The surface that this nanobody covers is mostly helical, a hydrophobic patch with two prominent phenylalanines lying beside a run of aspartates. It belongs to a ribbon-helix-helix protein CopG domain-containing protein, and the sequence shown may be a single domain of it.

Target: MDATIETISKTLGIKKSELIENGMQAYLKNEKRRLNSEIIDIFSKYDVDSLEEFDEKINKRKLGETETFDDFTRLDHLLDRRDKIDSLLREI

Starting nanobody: EVQLVESGGGLVQPGRSLTLSCAASGFTVSDAVVGWYRQAPGKQRELVAAIGFKLILYADSVKGRFTISRDNAKNSIYLQMNSLRPEDTALYYCAAVPVSTGKKYWGQGTQVTVSS

The predicted pose of the binder on its target:
């Protein structure tokens, strides 16, 4: 790891601290983009544009459908992870 | 090893209350989407309530009567059931999906019977 950072820093003429900071920010932004894509996929599956619409549609379906609970669970995990990433982005 | 153990079921009269408990081990309930299901004889298992990090869901049939909660200190999940009706009679299961595994785990179930 240190050898790779050293090589990039010397080759491109950028400070190691700048490389590390920009790298962390780029990683977090890319992860958020992937999470947003997955959230949009779930919204598209239910033909909704918002969390509020999703909640309304899922409550109108028969509960007990395995797919509906799996989508509820996945969406909840995605939203939680996105909030954590947003919090980290505000700190760096 | 993930385990979920339900308790608190029993025979109660209509209009009474029960509290179901689910003791979890092998994961932390605050790091999971957790829920309660029920299965009446001859019927499919149905979701009663679920609570995650951002969302909470109740079946229409129990809204206003049942409350799901969790106690992180006891690593437990609860279902407070008020104004019980005969149609609430079922085997009640605790379920959890920890973020760490992404897998759904089930308890063995606790019987609730609402009858005169």
């Amino acid at each position: 790891m240190d050898a790779t950072i050293e090589t990039i820093s010397k080759t491109l003429g950028i400070k190691k601290s700048e490389l590390i900071e920009n790298g962390m920010q780029a990683y977090l932004k890319n992860e958020k983009r992937r999470l947003n894509s997955e959230i949009i996929d779930i919204f598209s599956k239910y033909d909704v544009d918002s969390l509020e619409e999703f909640d309304e549609k899922i409550n109108k379906r028969k509960l007990g459908e395995t797919e509906t609970f799996d989508d509820f669970t996945r969406l909840d995990h995605l939203l939680d992870r996105r909030d954590k990433i947003d919090s980290l982005l505000r700190e760096i | 090893e993930v385990q979920l153990v339900e308790s608190g079921g029993g025979l109660v009269q209509p209009g009474r209350s029960l509290t179901l408990s689910c003791a979890a081990s092998g994961f932390t309930v605050s790091d999971a989407v957790v829920g309660w299901y029920r299965q009446a004889p001859g019927k499919q298992r149905e979701l009663v309530a679920a609570i995650g990090f951002k969302l909470i869901l109740y079946a229409d049939s129990v809204k206003g009567r049942f409350t799901i909660s969790r106690d992180n200190a006891k690593n437990s999940i609860y279902l407070q059931m008020n104004s019980l009706r005969p149609e609430d009679t079922a085997l009640y299961y605790c379920a959890a999906v920890p973020v760490s595994t992404g897998k759904k785990y089930w308890g063995q179930g606790t019987q609730v019977t609402v009858s005169s």

Residues are numbered sequentially along each chain, not by an antibody scheme. All structures and binding outcomes here are computed estimates, and none has been measured. Each mutant is built on and compared with the reference, the best design so far, which at first is the starting nanobody.

Val97Thr puts a hydroxyl on a CDR3 side chain that rests against target Phe69 and Thr73. The modelled interface is plausibly about as stable as before, and the reference stands. Threonine only grazes those residues, so their contact with this position probably contributes little here.

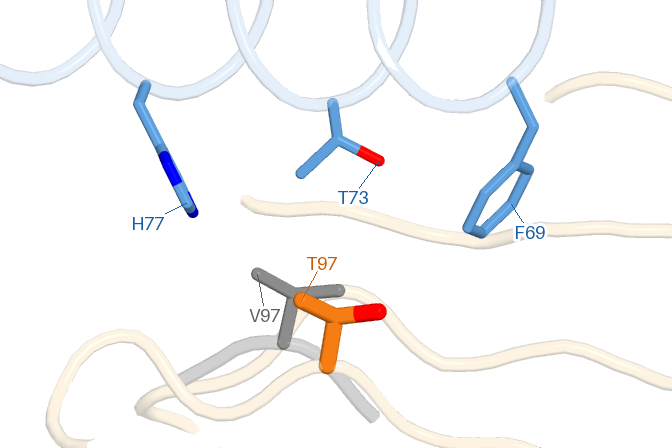
Val97Thr is shown with the old side chain in gray, the new one in orange, and target Phe69, Thr73 and His77 in blue. In every panel, a dashed line is a polar contact in that particular model; the text follows the consensus of the predictions, so the two can differ.

Val99Arg replaces a CDR3 valine that touches target His77. With it installed, the nanobody is predicted to be a superior binder, and it becomes the reference. Arginine forms a salt bridge with target Asp80, although it also nears the like charge of target Lys84. The gain may come from the ion pair or simply from removing a hydrophobic group from polar surroundings.

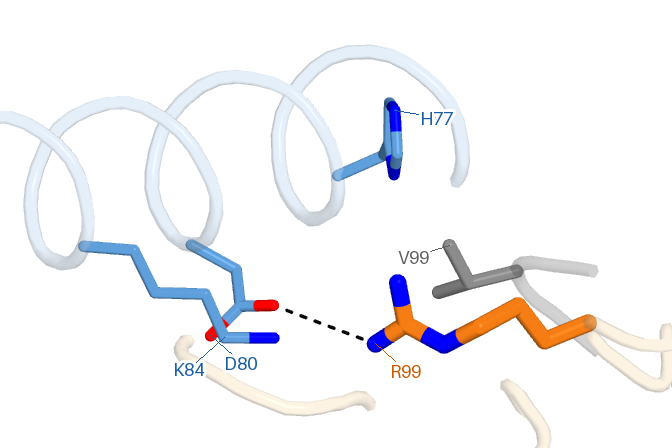
Val99Arg is shown with target His77, Asp80 and Lys84.

Leu57Ser shortens a CDR2 side chain lying against target Ile58 and Phe72. The replacement is computed to be unfavorable for binding, and leucine stays. The serine cannot be placed reliably, so loss of hydrophobic contact is only a likely explanation.

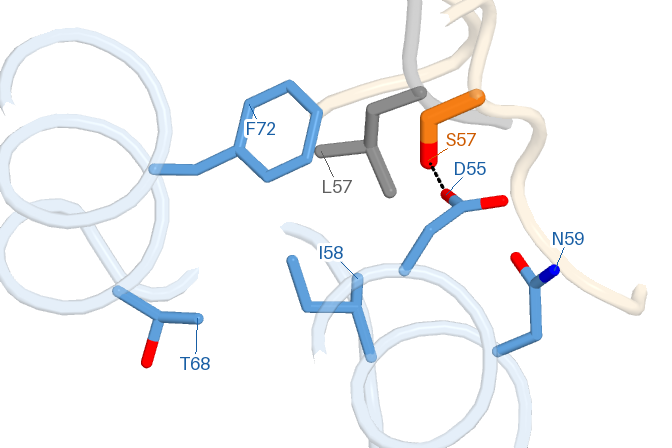
Leu57Ser is shown with target Ile58, Asn59 and Phe72.

Arg99Glu reverses the charge that pairs with target Asp80 near target Lys84. If we introduce it, we expect roughly steady binding, so the reference keeps arginine. Glutamate finds no lasting partner, while binder Val33 gains contact with target His77. The salt bridge is apparently dispensable.

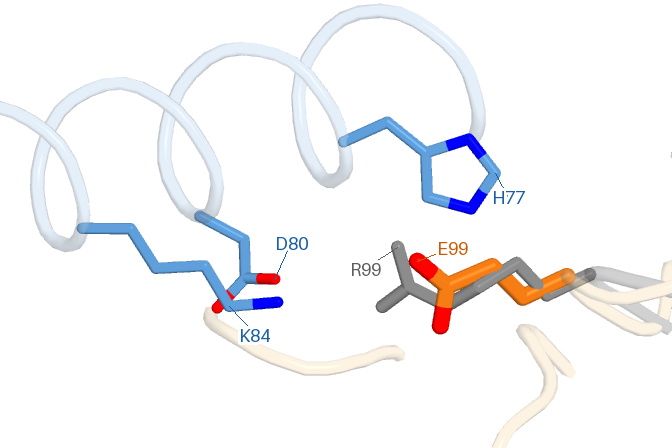
Arg99Glu is shown with target His77, Asp80 and Lys84.

Phe53Lys replaces a CDR2 residue that leans on target Asp76 and Asp80 and hydrogen-bonds to Asp76 through its backbone. The predicted interface is far more stable, and this mutant becomes the reference. Lysine keeps the backbone bond and forms salt bridges with target Asp80 and Asp83. Nearby, binder Leu55 gains target Phe54 and Asp55, while binder Lys54 lets go of target Asp76, Leu79 and Asp80. A flexible cation probably suits this acidic stretch much better than a nonpolar ring.

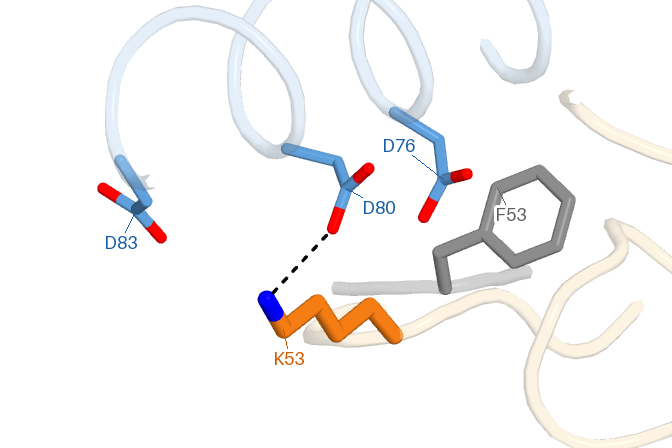
Phe53Lys is shown with target Asp76, Asp80 and Asp83.

Leu55Val trims the CDR2 leucine that now touches target Leu51, Phe54, Asp55 and Phe72. The mutant is modelled as a far inferior binder and is set aside. Valine keeps target Leu51 and Phe72 and makes a backbone hydrogen bond to target Asp76, but no longer reaches the other partners. Binder Lys53 also loses its bridge to target Asp83. The shorter, beta-branched side chain seems to fill the site poorly and disturb its neighbors.

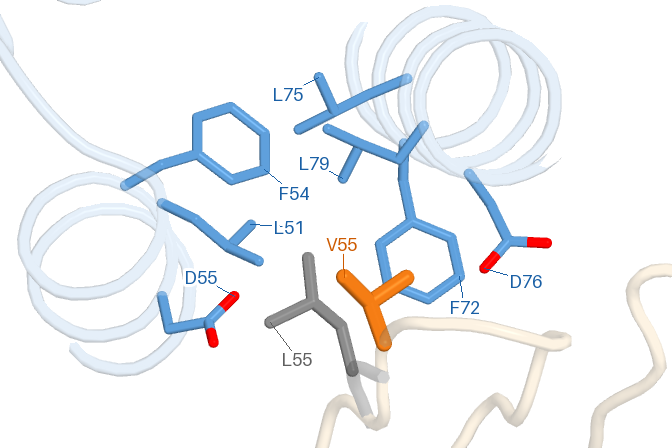
Leu55Val is shown with target Leu51, Phe54, Asp55, Phe72 and Asp76.

Arg99Gly removes a side chain that, in this reference, pairs with target Asp76 and lies along His77 and Asp80. The replacement is predicted to be about neutral for binding and is not carried forward. Glycine has no persistent contact, and the nanobody shifts on the target. This again suggests that the arginine's own contacts are not essential.

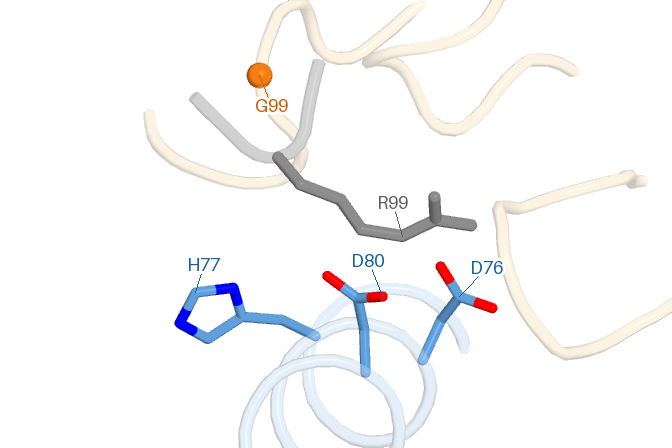
Arg99Gly is shown with target Asp76, His77 and Asp80.

Val97Thr returns in a setting where the valine touches target Phe69, Thr73 and His77, with a backbone hydrogen bond to the histidine. On introducing it, we expect looser binding, and valine stays. Threonine holds no steady contact, and binder Arg99 and Lys104 lose target His77 and Phe69, respectively. A replacement tolerated earlier may cost more now because the valine is more fully engaged.

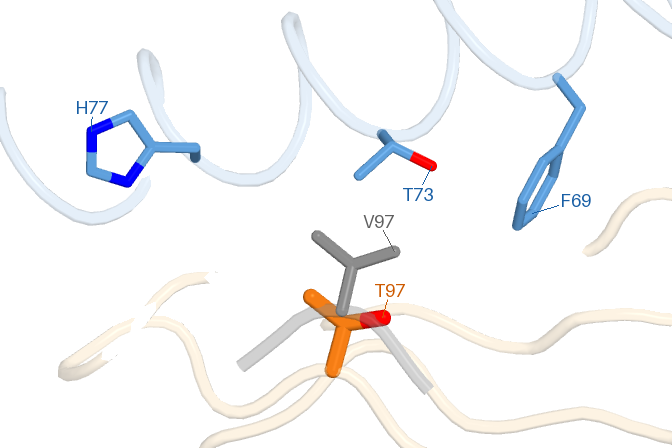
Val97Thr is shown with target Phe69, Thr73 and His77.

Arg99Trp puts a large aromatic group in place of the arginine beside target Asp76, His77 and Asp80. The computed interface is plausibly less stable, and the reference is unchanged. Tryptophan touches only target Asp80, and binder Lys53 and Leu55 lose contacts. Glycine brings those same losses without a penalty, so the likelier cause is hydrophobic bulk in a charged neighborhood.

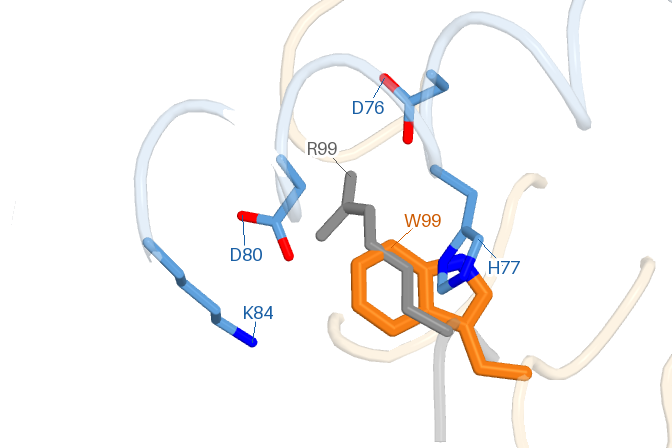
Arg99Trp is shown with target Asp76, His77, Asp80 and Lys84.

Lys54Tyr replaces a CDR2 lysine that touches target Leu51 and forms a salt bridge with target Asp83. With tyrosine installed, the nanobody is predicted to be a superior binder and becomes the reference. The new residue lies against target Asp76, Leu79 and Asp80, and hydrogen-bonds to Asp83 and to the backbone of Leu79 and Asp80. Binder Arg99 gains a bridge to target Asp80, while binder Lys53 loses its bridge to Asp83. Ring packing combined with hydrogen bonding appears to outweigh the lost ion pairs.

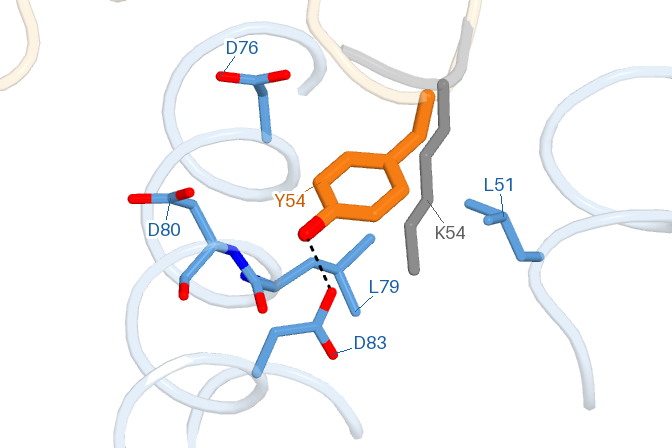
Lys54Tyr is shown with target Leu51, Asp76, Leu79, Asp80 and Asp83.

Tyr54Arg exchanges that ring, with its hold on the target helix from Asp76 to Asp83, for a cation. The replacement is modelled as unfavorable for binding, and tyrosine stays. Arginine behaves like the earlier lysine, touching target Leu51 and pairing with Asp83. Complementary charge seems to be worth less here than a close fit along the helix.

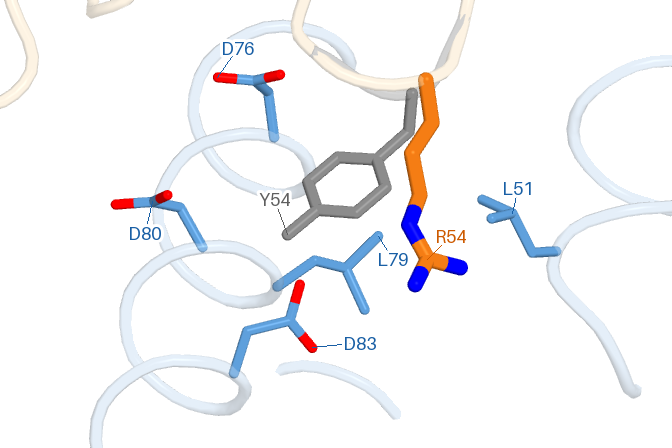
Tyr54Arg is shown with target Leu51, Asp76, Leu79, Asp80 and Asp83.

Val33His enlarges a CDR1 residue seated among target Phe69, Phe72, Thr73 and Asp76. If we introduce it, we expect much looser binding, and the reference stands. Histidine keeps target Thr73 and hydrogen-bonds to Asp76 but leaves both phenylalanines, and binder Tyr54 loses its bonds to the target backbone. The new polar bond probably cannot repay the lost hydrophobic fit.

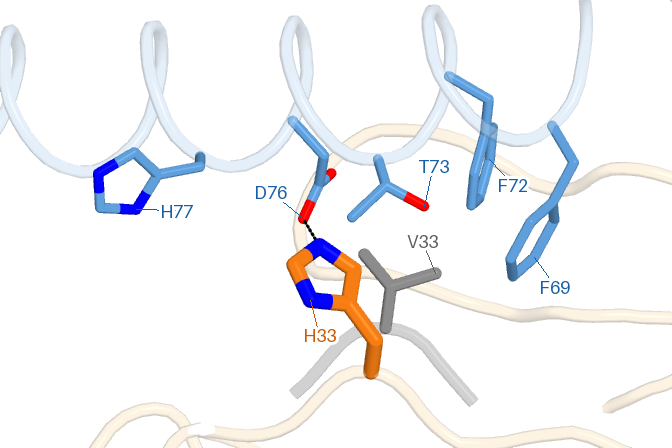
Val33His is shown with target Phe69, Phe72, Thr73 and Asp76.

Val33Asp places a carboxylate in the same seat beside target Phe69, Phe72, Thr73 and Asp76. The predicted interface is far less stable, and the mutant is dropped. Aspartate loses target Phe69 and sits close to the like charge of Asp76, and binder Tyr54 again gives up its bonds to the target backbone. Repulsion and the cost of burying a charge are both likely contributors.

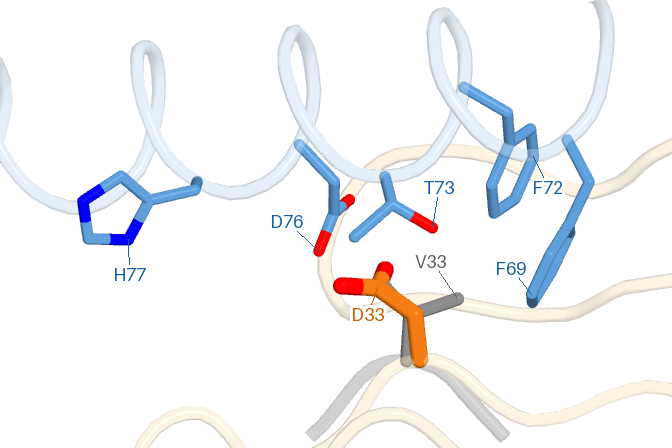
Val33Asp is shown with target Phe69, Phe72, Thr73 and Asp76.

Leu55Gln substitutes an amide for the leucine against target Leu51, Phe54, Asp55 and Phe72. The mutant is computed to be an inferior binder, and leucine stays. Glutamine keeps all these partners and adds a hydrogen bond to target Asp55, so the contacts do not explain the result. Stripping water from an amide in a largely nonpolar site may be the cost.

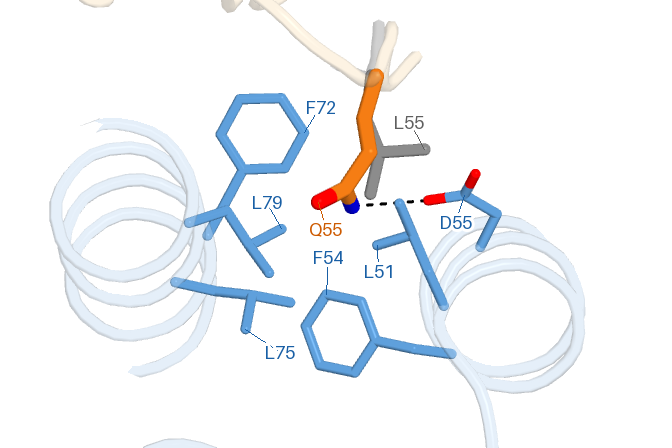
Leu55Gln is shown with target Leu51, Phe54, Asp55 and Phe72.

Leu55Tyr brings a ring to the same site among target Leu51, Phe54, Asp55 and Phe72. It is predicted to be unfavorable for binding and is not kept. Tyrosine trades target Asp55 for Leu75 and hydrogen-bonds to the target backbone at Phe72 and Asp76, while binder Lys53 loses its packing against target Asp80. The site seems to prefer leucine's shape as well as its nonpolar character.

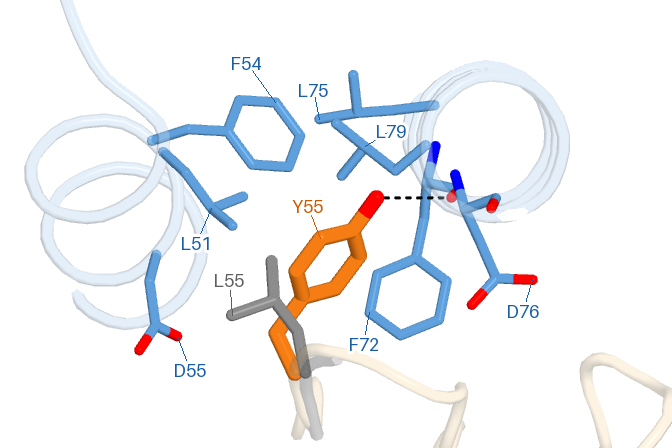
Leu55Tyr is shown with target Leu51, Phe54, Phe72, Leu75 and Asp76.

Tyr58Arg alters a CDR2 residue whose backbone hydrogen-bonds to target Asn59. With this replacement we expect essentially steady binding, and the reference keeps tyrosine. Arginine makes the same bond, as is reasonable for a contact that does not use the side chain.

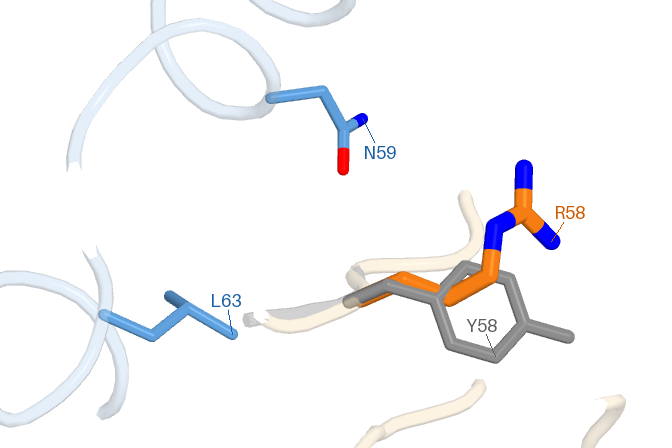
Tyr58Arg is shown with target Asn59 and Leu63.

Lys53Val replaces the lysine that pairs with target Asp80 and bonds through its backbone to target Asp76. The modelled interface is plausibly less stable, and lysine stays. Valine retains only the backbone bond, and binder Val97 loses its packing against target His77. Like the comparison with phenylalanine, this suggests that a long, positive side chain matters here.

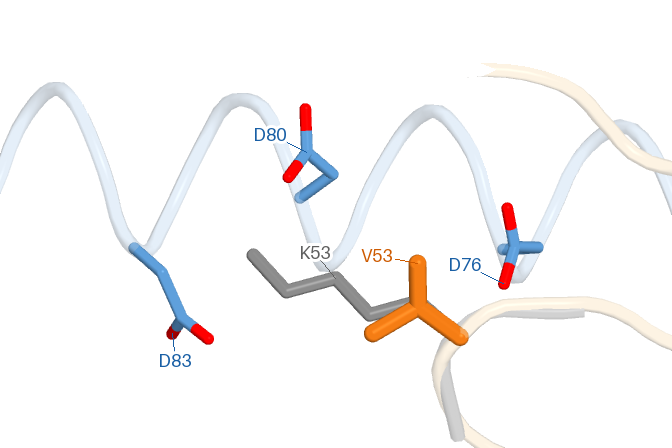
Lys53Val is shown with target Asp76, Asp80 and Asp83.

Val33Trp sets an indole where valine meets target Phe69, Phe72, Thr73 and Asp76. With it installed, the nanobody is predicted to be a far inferior binder, and valine stays. Tryptophan still touches both phenylalanines and Thr73, and hydrogen-bonds to Asp76. However, the nanobody shifts, binder Ala50 leaves target Phe72, and binder Lys53 loses its backbone bond to target Asp76. The ring is probably too large for the space.

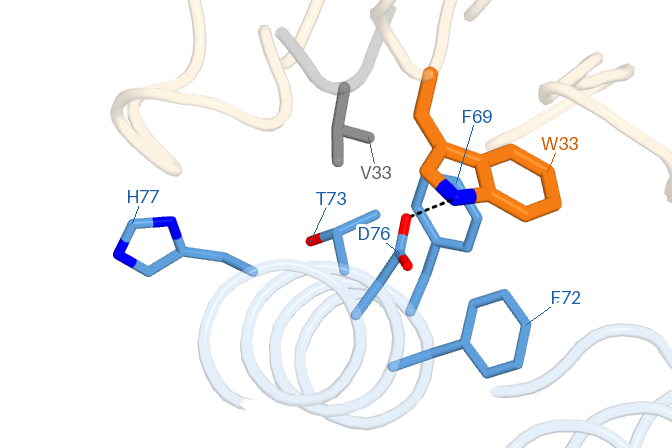
Val33Trp is shown with target Phe69, Phe72, Thr73 and Asp76.

The best design overall is Phe53Lys + Lys54Tyr + Val99Arg. It is predicted to bind far better than the starting nanobody, and its interface is modelled with confidence.

Final nanobody: EVQLVESGGGLVQPGRSLTLSCAASGFTVSDAVVGWYRQAPGKQRELVAAIGKYLILYADSVKGRFTISRDNAKNSIYLQMNSLRPEDTALYYCAAVPRSTGKKYWGQGTQVTVSS

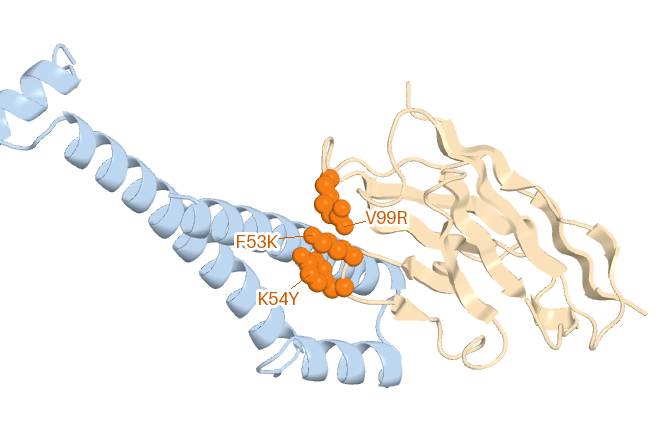
The whole final complex is shown with the target in pale blue, the binder in pale orange, and the side chains of Phe53Lys + Lys54Tyr + Val99Arg as orange spheres.

Over the target's hydrophobic patch, the predictions favor aliphatic side chains of closely matched size. These are binder Val33 against target Phe69 and Phe72, binder Leu55 against target Leu51, Phe54 and Phe72, binder Leu57 against target Ile58 and Phe72, and binder Val97 against target Phe69, Thr73 and His77. Along the acidic run of target Asp76, Asp80 and Asp83, they favor lysine at binder position 53, but tyrosine over a second cation at 54. Binder position 99 is more permissive, with arginine, glutamate and glycine faring about alike, and position 58 accepts arginine while keeping its backbone contact.

The predictions weigh most heavily against bulk or charge at binder position 33 and against shortening the leucine at 55. They also disfavor nonpolar residues at 53, valine or tryptophan at 99, and polar replacements at 55, 57 and a fully engaged 97, even where such a replacement adds a hydrogen bond.